Interviewer: The target is a LytTR family transcriptional regulator from a Saprospiraceae bacterium.

Target sequence: MKLLKQYDPGSYLQKETETLILRHEPSLHAVIEATGRIILPIPGGYQCCLPEEILYLKADSNYTEINYTDGSKKLLSKTLKVLEDILPSHQFFRIHKSYLVNAAHITDIILSTHESAVKLTGGHTIPVSRDKKGVLQFK

Starting minibinder: SNYLIISADNSDDDTIKAIYDFFRNNNGDGDDDDDGDDDGDDDDDDDDDDGSYLEAIAQLVLRILSFIAEWRARRAARAA

This is the structural model for those sequences.
């Protein structure tokens, strides 16, 4: 059973055939989520992956860069906000207007009066924003 | 500048207390001997207030540590 082709996160309406297939089998979506997998919109379809594979996401103009733990990257023409709404909010944290980090890969948290940051596996350091609008408000 | 480094491996009560103490000691006003807040001028988004920033960071850190603790418990249960 394949859900890797087309899935519109937050809606069962499909622009292509795979979303309609998914709507006809609503229990399949629940089964995939029960395995701990997530479904990401990618160019030409969707990708089903484990949350552990994603290290962090970075906003880049009109694109979002998904950074994977293996060092590979994928560029999506979706805003960081859209991807934040798709990803598990208890695991992926919007710590900066430009960054969404996977807490499973945080190795250290650096608290500072002005420039707090988190360190991720692989040596990445991601700043925490001072901007409270929508970044540090937990909604 | 003053800072605290928290390892993600360490979410015990001593670590949580250290986070709370860091924010209490470094939150400019409003956690000890001040009336704290703006004078009720909560009109707009913010007042460029370091105390509000530190409180927001504390909430974020606690949620992150809670996730990490649950994540480890889940993996330990699967390995058993």

All structures and binding effects discussed here are computed predictions, not measurements.

What does Tyr3Thr do in the binder's strand?

Designer: Computed binding stays about level. Tyrosine rests against target Ser112, whereas threonine only grazes Ile110, Leu111 and Ser112. The ring seems dispensable, but the starting sequence remains the working design.

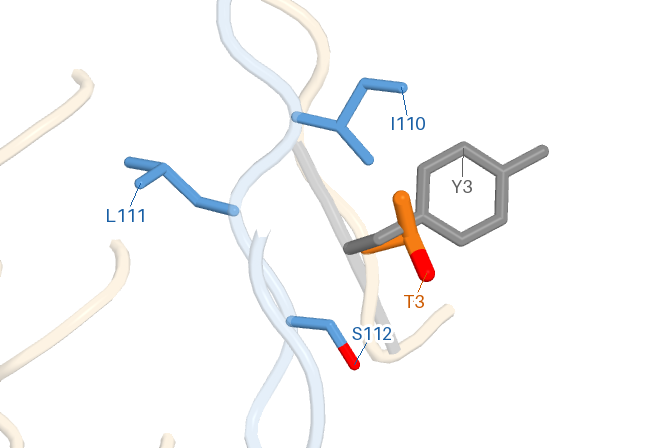
Tyr3Thr, with the old side chain gray, the new one orange, and target Ile110, Leu111 and Ser112 blue. Dashes in these pictures mark polar contacts in a single prediction; the description keeps to bonds found in a majority of the models.

Interviewer: And Arg63Asn, in the second helix?

Designer: The score hardly moves, so arginine stays. It reaches target Phe93 and Phe138, while the shorter asparagine meets only Phe93. Neither the charge nor the extra reach appears essential.

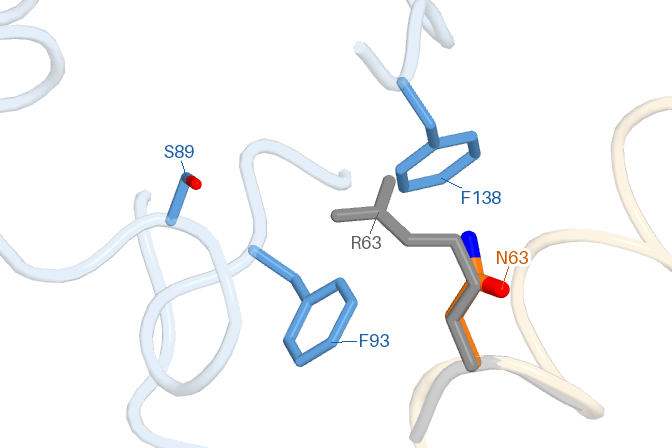
Arg63Asn with target Ser89, Phe93 and Phe138.

Interviewer: What about Ser7Arg, in the strand?

Designer: It is predicted to bind better and becomes the working design. Both side chains only brush target Thr107 and Asp108, but neighboring binder Ala8 gains contact with target Ile106. Attraction between arginine and Asp108 might help, though no salt bridge appears.

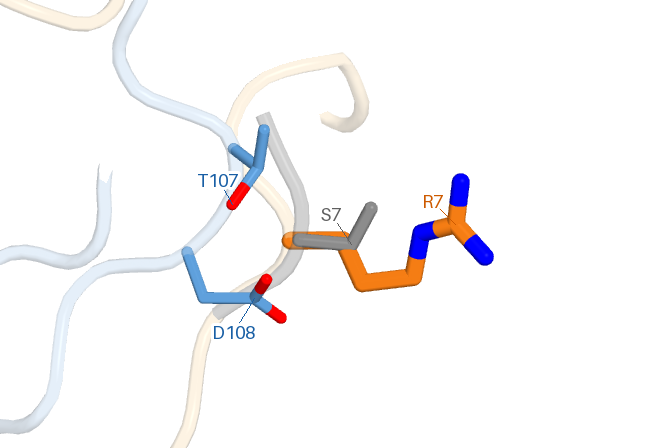
Ser7Arg with target Thr107 and Asp108.

Interviewer: How does Val61Ala fare in the second helix?

Designer: Computed binding goes up, and the mutation is kept. Alanine retains valine's contact with target Ile109 and adds Leu111. Binder Ile57 also reaches target Ser116, and binder Leu60 reaches target Val128. The smaller side chain may let the helix settle closer.

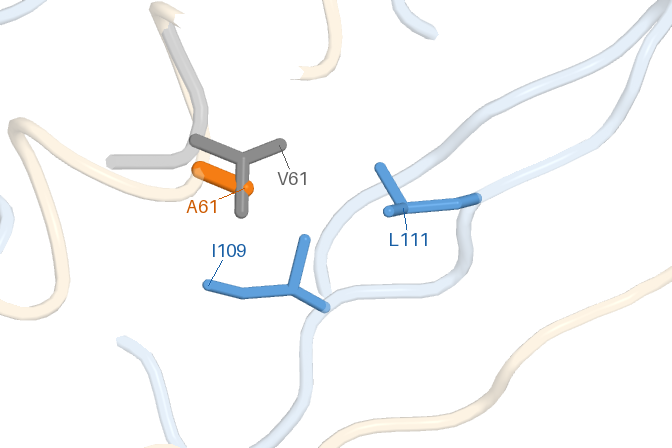
Val61Ala with target Ile109 and Leu111.

Interviewer: What happens with Ile6Val + Arg7Pro + Asp38Gly?

Designer: This mutant is inferior by the score and is dropped. Valine keeps the backbone hydrogen bond to target Ile109 but loses isoleucine's contact with Leu111. Proline, like arginine, skims target Thr107 and Asp108, though it generally suits strands poorly. Loop position 38 has no steady target contact either way. Binder Tyr53 and Ala56 also lose contacts, and no single mutation can be blamed.

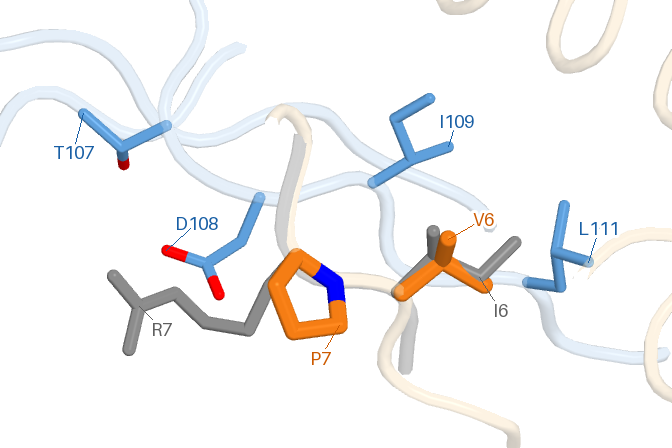
Ile6Val + Arg7Pro with target Thr107, Asp108, Ile109 and Leu111.

Interviewer: And Asn2Asp + Ile6Val + Ala8Gly?

Designer: Together they are predicted to diminish binding, so they are discarded. Binder loop position 2 stays marginal to the interface, and valine again loses target Leu111. Glycine keeps the backbone bond to target Thr107 but gives up alanine's packing against it and Ile106. Thinner packing is a plausible cause, although Ile6Val is never tested alone.

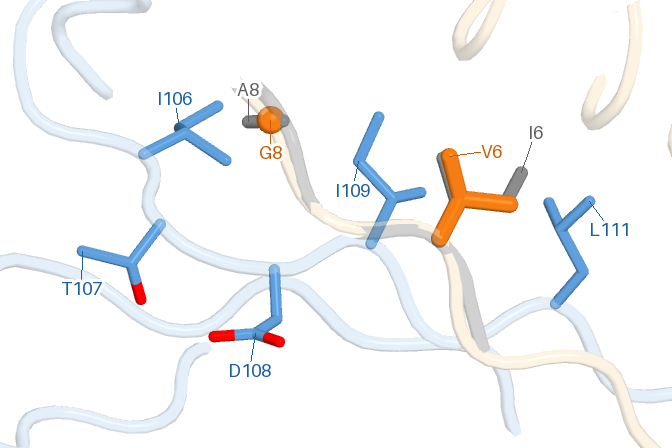
Ile6Val + Ala8Gly with target Ile106, Thr107, Ile109 and Leu111.

Interviewer: What does Tyr3Thr do in the current working design?

Designer: This time it is superior by the score and is carried forward. Tyrosine here lies against target Ile110 and Ser112, while threonine makes only glancing contact. Binder Ala56 and Ile57 lose contacts too, so the contacts don't explain the gain. Threonine's preference for strands may count, but any benefit seems to depend on the surrounding sequence.

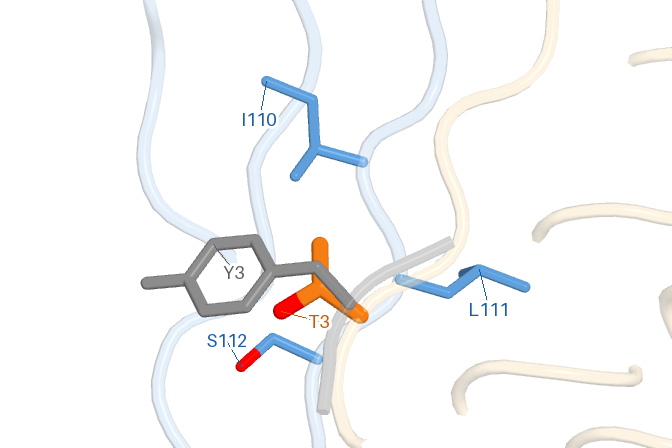
Tyr3Thr with target Ile110, Leu111 and Ser112.

Interviewer: How about Phe22Trp, in the first helix?

Designer: Predicted binding is essentially unchanged, and phenylalanine stays. Both rings cover target Leu111 and Ser112. Tryptophan extends to Thr113 without evident benefit.

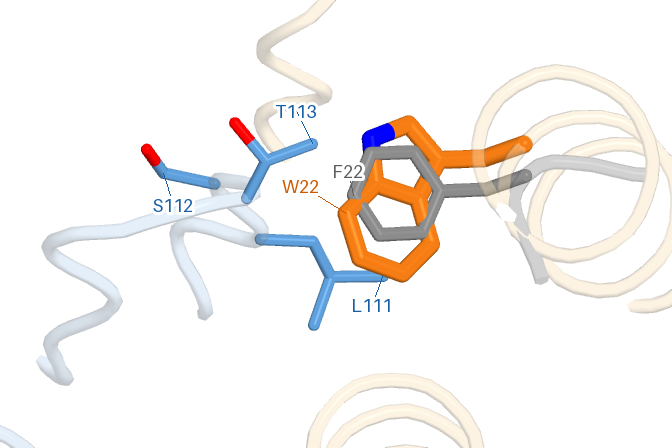
Phe22Trp with target Leu111, Ser112 and Thr113.

Interviewer: And Phe22Glu?

Designer: Computed binding goes down sharply, so it is rejected. Glutamate makes no steady target contact. Despite some new contacts elsewhere, binder Ala8, Ile19 and Asn26 lose their packing against target Ile106, Leu111 and Thr113, respectively. Since either aromatic ring serves, this position probably needs a large nonpolar surface over Leu111.

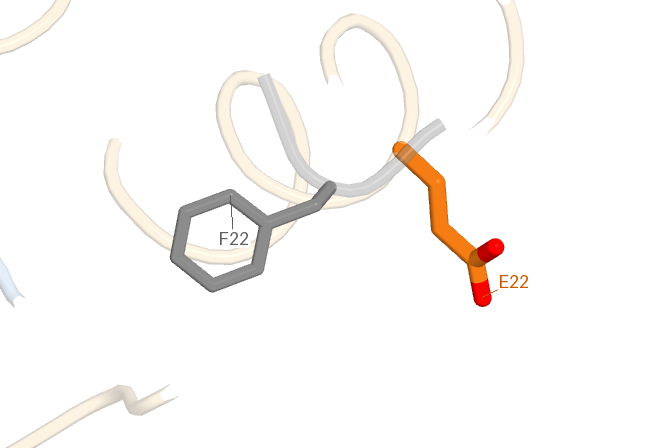
Phe22Glu, with the old binder laid onto the new pose and no target residue close enough to draw.

Interviewer: What comes of Ile57Tyr, in the second helix?

Designer: It is predicted to destabilize the complex and isn't kept. Tyrosine retains isoleucine's contact with target Leu111, adds Ser116 and Val128, and hydrogen-bonds to the Ala117 backbone. However, binder Tyr53 loses its bond to the target Ser112 backbone, and binder Tyr53 and Leu54 both leave target Thr113. The bulky ring may gain its contacts by displacing its neighbors.

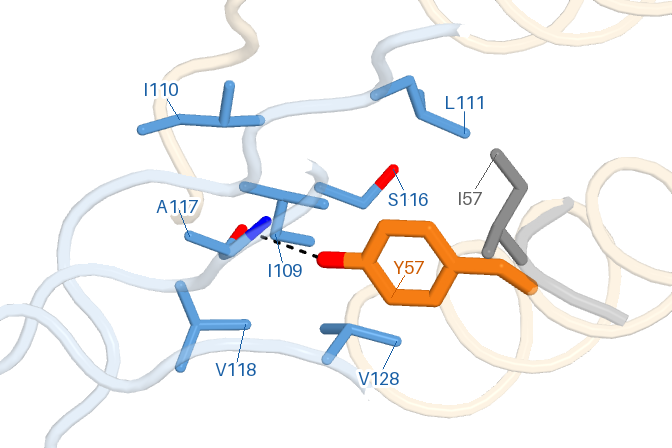
Ile57Tyr with target Leu111, Ser116, Ala117 and Val128.

Interviewer: Further along that helix, what about Phe67Trp?

Designer: The two are about even by the score, so phenylalanine remains. Either ring lies against target His90, Gln91, Ala103 and Ala104, suggesting that this patch accepts extra bulk without rewarding it.

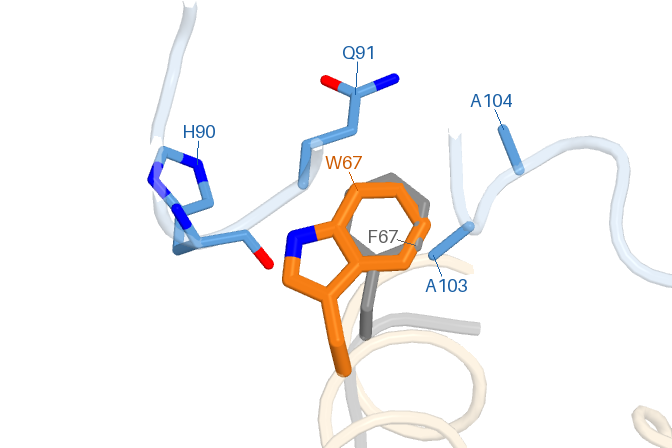
Phe67Trp with target His90, Gln91, Ala103 and Ala104.

Interviewer: And Asp49Glu, in the long loop?

Designer: Computed binding holds steady, and the working design stands. Both acids make only slight contact with target Lys132, so the extra length forms no firm charge pair.

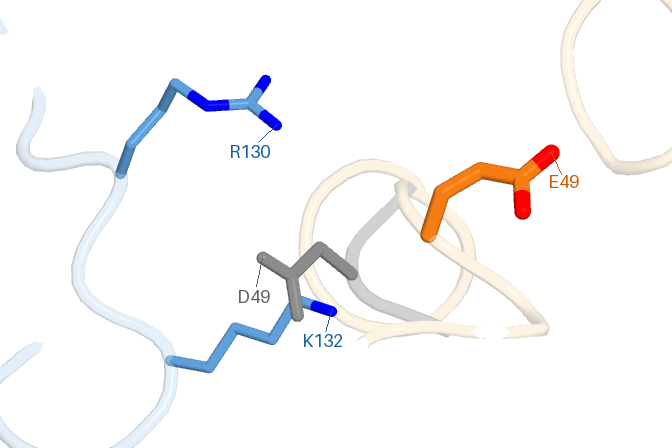
Asp49Glu with target Arg130 and Lys132.

Interviewer: What does Phe67Glu do?

Designer: The mutant is predicted to bind worse and is set aside. Glutamate keeps target His90 and picks up Phe93 but loses Gln91, Ala103 and Ala104. Binder Arg63 also leaves target Phe138. Given the tryptophan result, a broad ring seems to suit this patch better than a narrow, charged side chain.

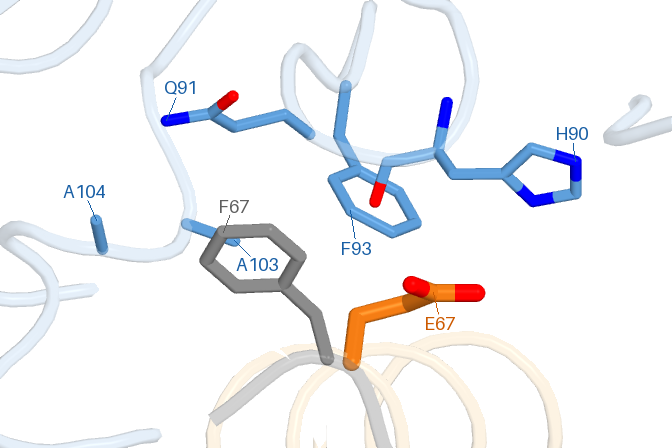
Phe67Glu with target His90, Gln91, Phe93, Ala103 and Ala104.

Interviewer: How does Asp46Leu fare in the long loop?

Designer: It makes no real difference to the score and isn't adopted. Neither residue has a lasting target contact, which presumably explains why such different chemistry is tolerated.

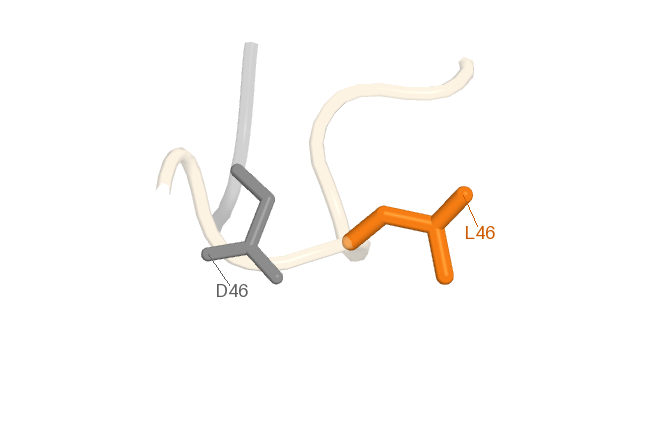
Asp46Leu, with the old binder laid onto the new pose and no target residue close enough to draw.

Interviewer: And Leu4Trp, in the strand?

Designer: It is predicted to diminish binding, so leucine stays. The backbone bond to target Leu111 survives, but the side-chain packing against it goes. Binder Ile19 leaves that leucine too, binder Asn2 loses its backbone bond to target Thr113, and binder Asp50 loses its salt bridge to target Arg130. Tryptophan may be too large for this spot.

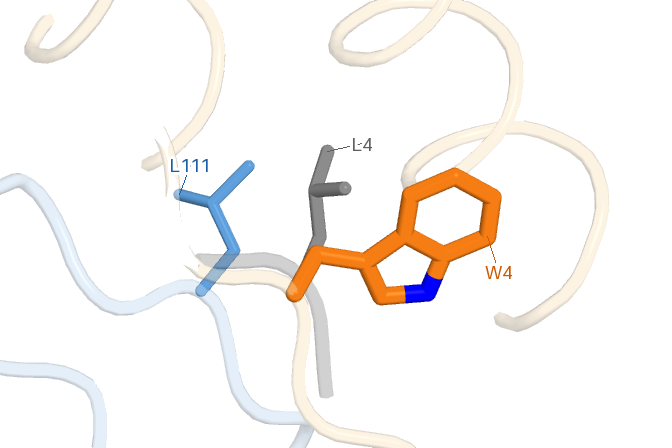
Leu4Trp with target Leu111.

Interviewer: What about Leu65Asn, in the second helix?

Designer: This is predicted to destabilize the complex greatly, and it is rejected. Leucine lies against target Ile109, while asparagine has no stable target contact. That single loss seems small for the effect, so leucine may also support the binder's own fold, a job ill suited to polar asparagine.

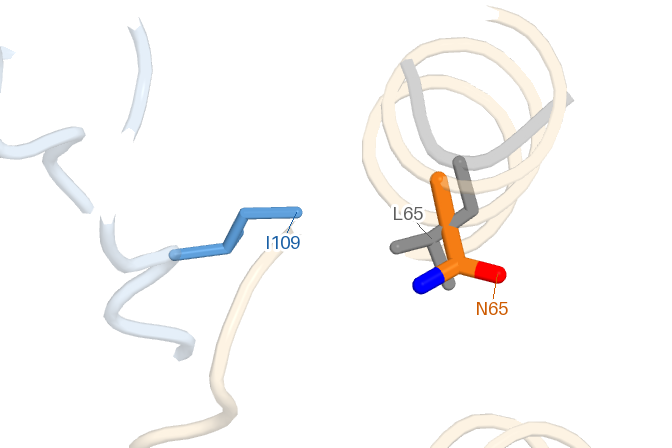
Leu65Asn with target Ile109.

Interviewer: And Asn26Ser, in the first helix?

Designer: Computed binding goes down, and asparagine is retained. It sits against target Thr113, which serine hardly reaches. Length probably matters here, and new contacts from binder Ile57 and Ile68 don't compensate.

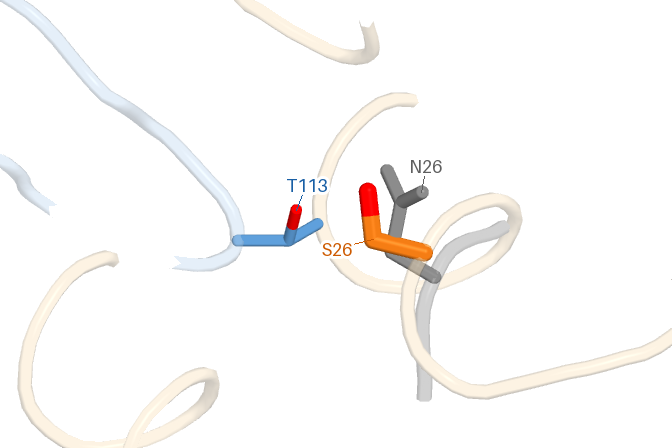
Asn26Ser with target Thr113.

Interviewer: What happens with Asp50Met + Ile68Val + Trp71Tyr, all in the second helix?

Designer: The combination is predicted to boost binding and becomes the working design. Tyrosine settles against target Ala104, whereas tryptophan only skims Glu52. Valine, like isoleucine, is peripheral, near target Ala103. Methionine gives up aspartate's salt bridge to target Arg130, and binder Leu54 leaves target Thr113. The tyrosine contact may help, but none of the three can be credited separately.

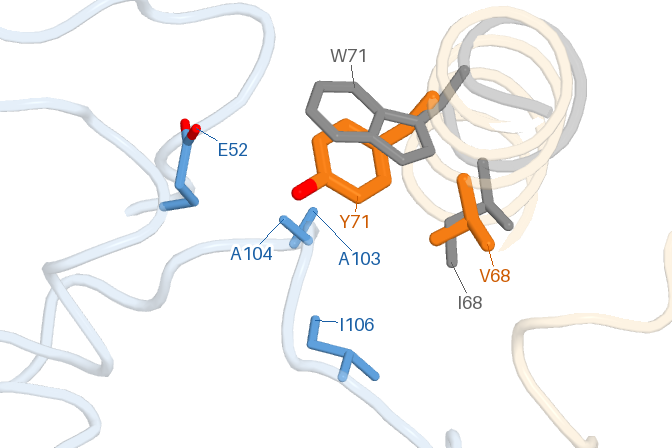
Trp71Tyr + Ile68Val with target Glu52, Ala103, Ala104 and Ile106.

Interviewer: Which design is best overall?

Designer: That last one, carrying Tyr3Thr + Ser7Arg + Asp50Met + Val61Ala + Ile68Val + Trp71Tyr. It is predicted to bind far better than the start, with a confidently modelled interface.

Its sequence is: SNTLIIRADNSDDDTIKAIYDFFRNNNGDGDDDDDGDDDGDDDDDDDDDMGSYLEAIAQLALRILSFVAEYRARRAARAA

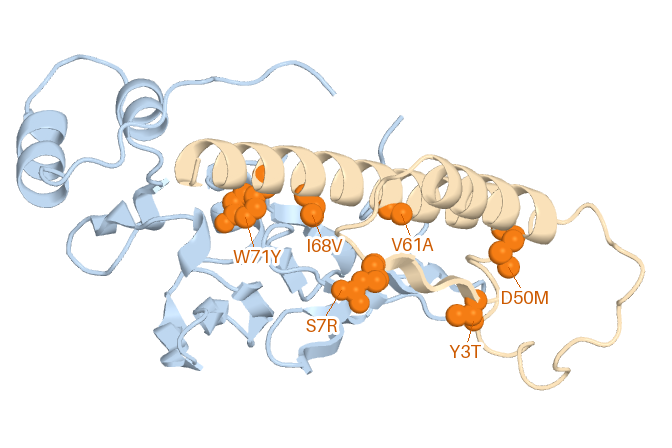
The final complex, with the target pale blue, the binder pale orange, and side chains that differ from the start as orange spheres.

Interviewer: So what does this target want from a binder?

Designer: The predictions favor a paired strand surrounded by nonpolar packing. Binder Asn2, Leu4, Ile6 and Ala8 make backbone hydrogen bonds to target Thr113, Leu111, Ile109 and Thr107, respectively. Binder Leu4, Ile6, Ile19, Phe22, Ile57 and Ala61 cluster around target Leu111, while binder Leu65 covers target Ile109. Binder Leu60 and Ile64 share target Phe93, and binder Tyr53 hydrogen-bonds to target Ser112 and Ser116, though these three are never varied.

On the binder, the favored choices are aromatic rings at 22 and 67, medium aliphatic side chains at 4, 57 and 65, and a small one at 61, with threonine at 3, arginine at 7 and asparagine at 26. Loop positions 46 and 49 appear tolerant. The predictions argue against acids at 22 or 67, a polar residue at 65, bulky rings at 4 or 57, shortening 26 and, less certainly, trimming or adding proline to the paired strand.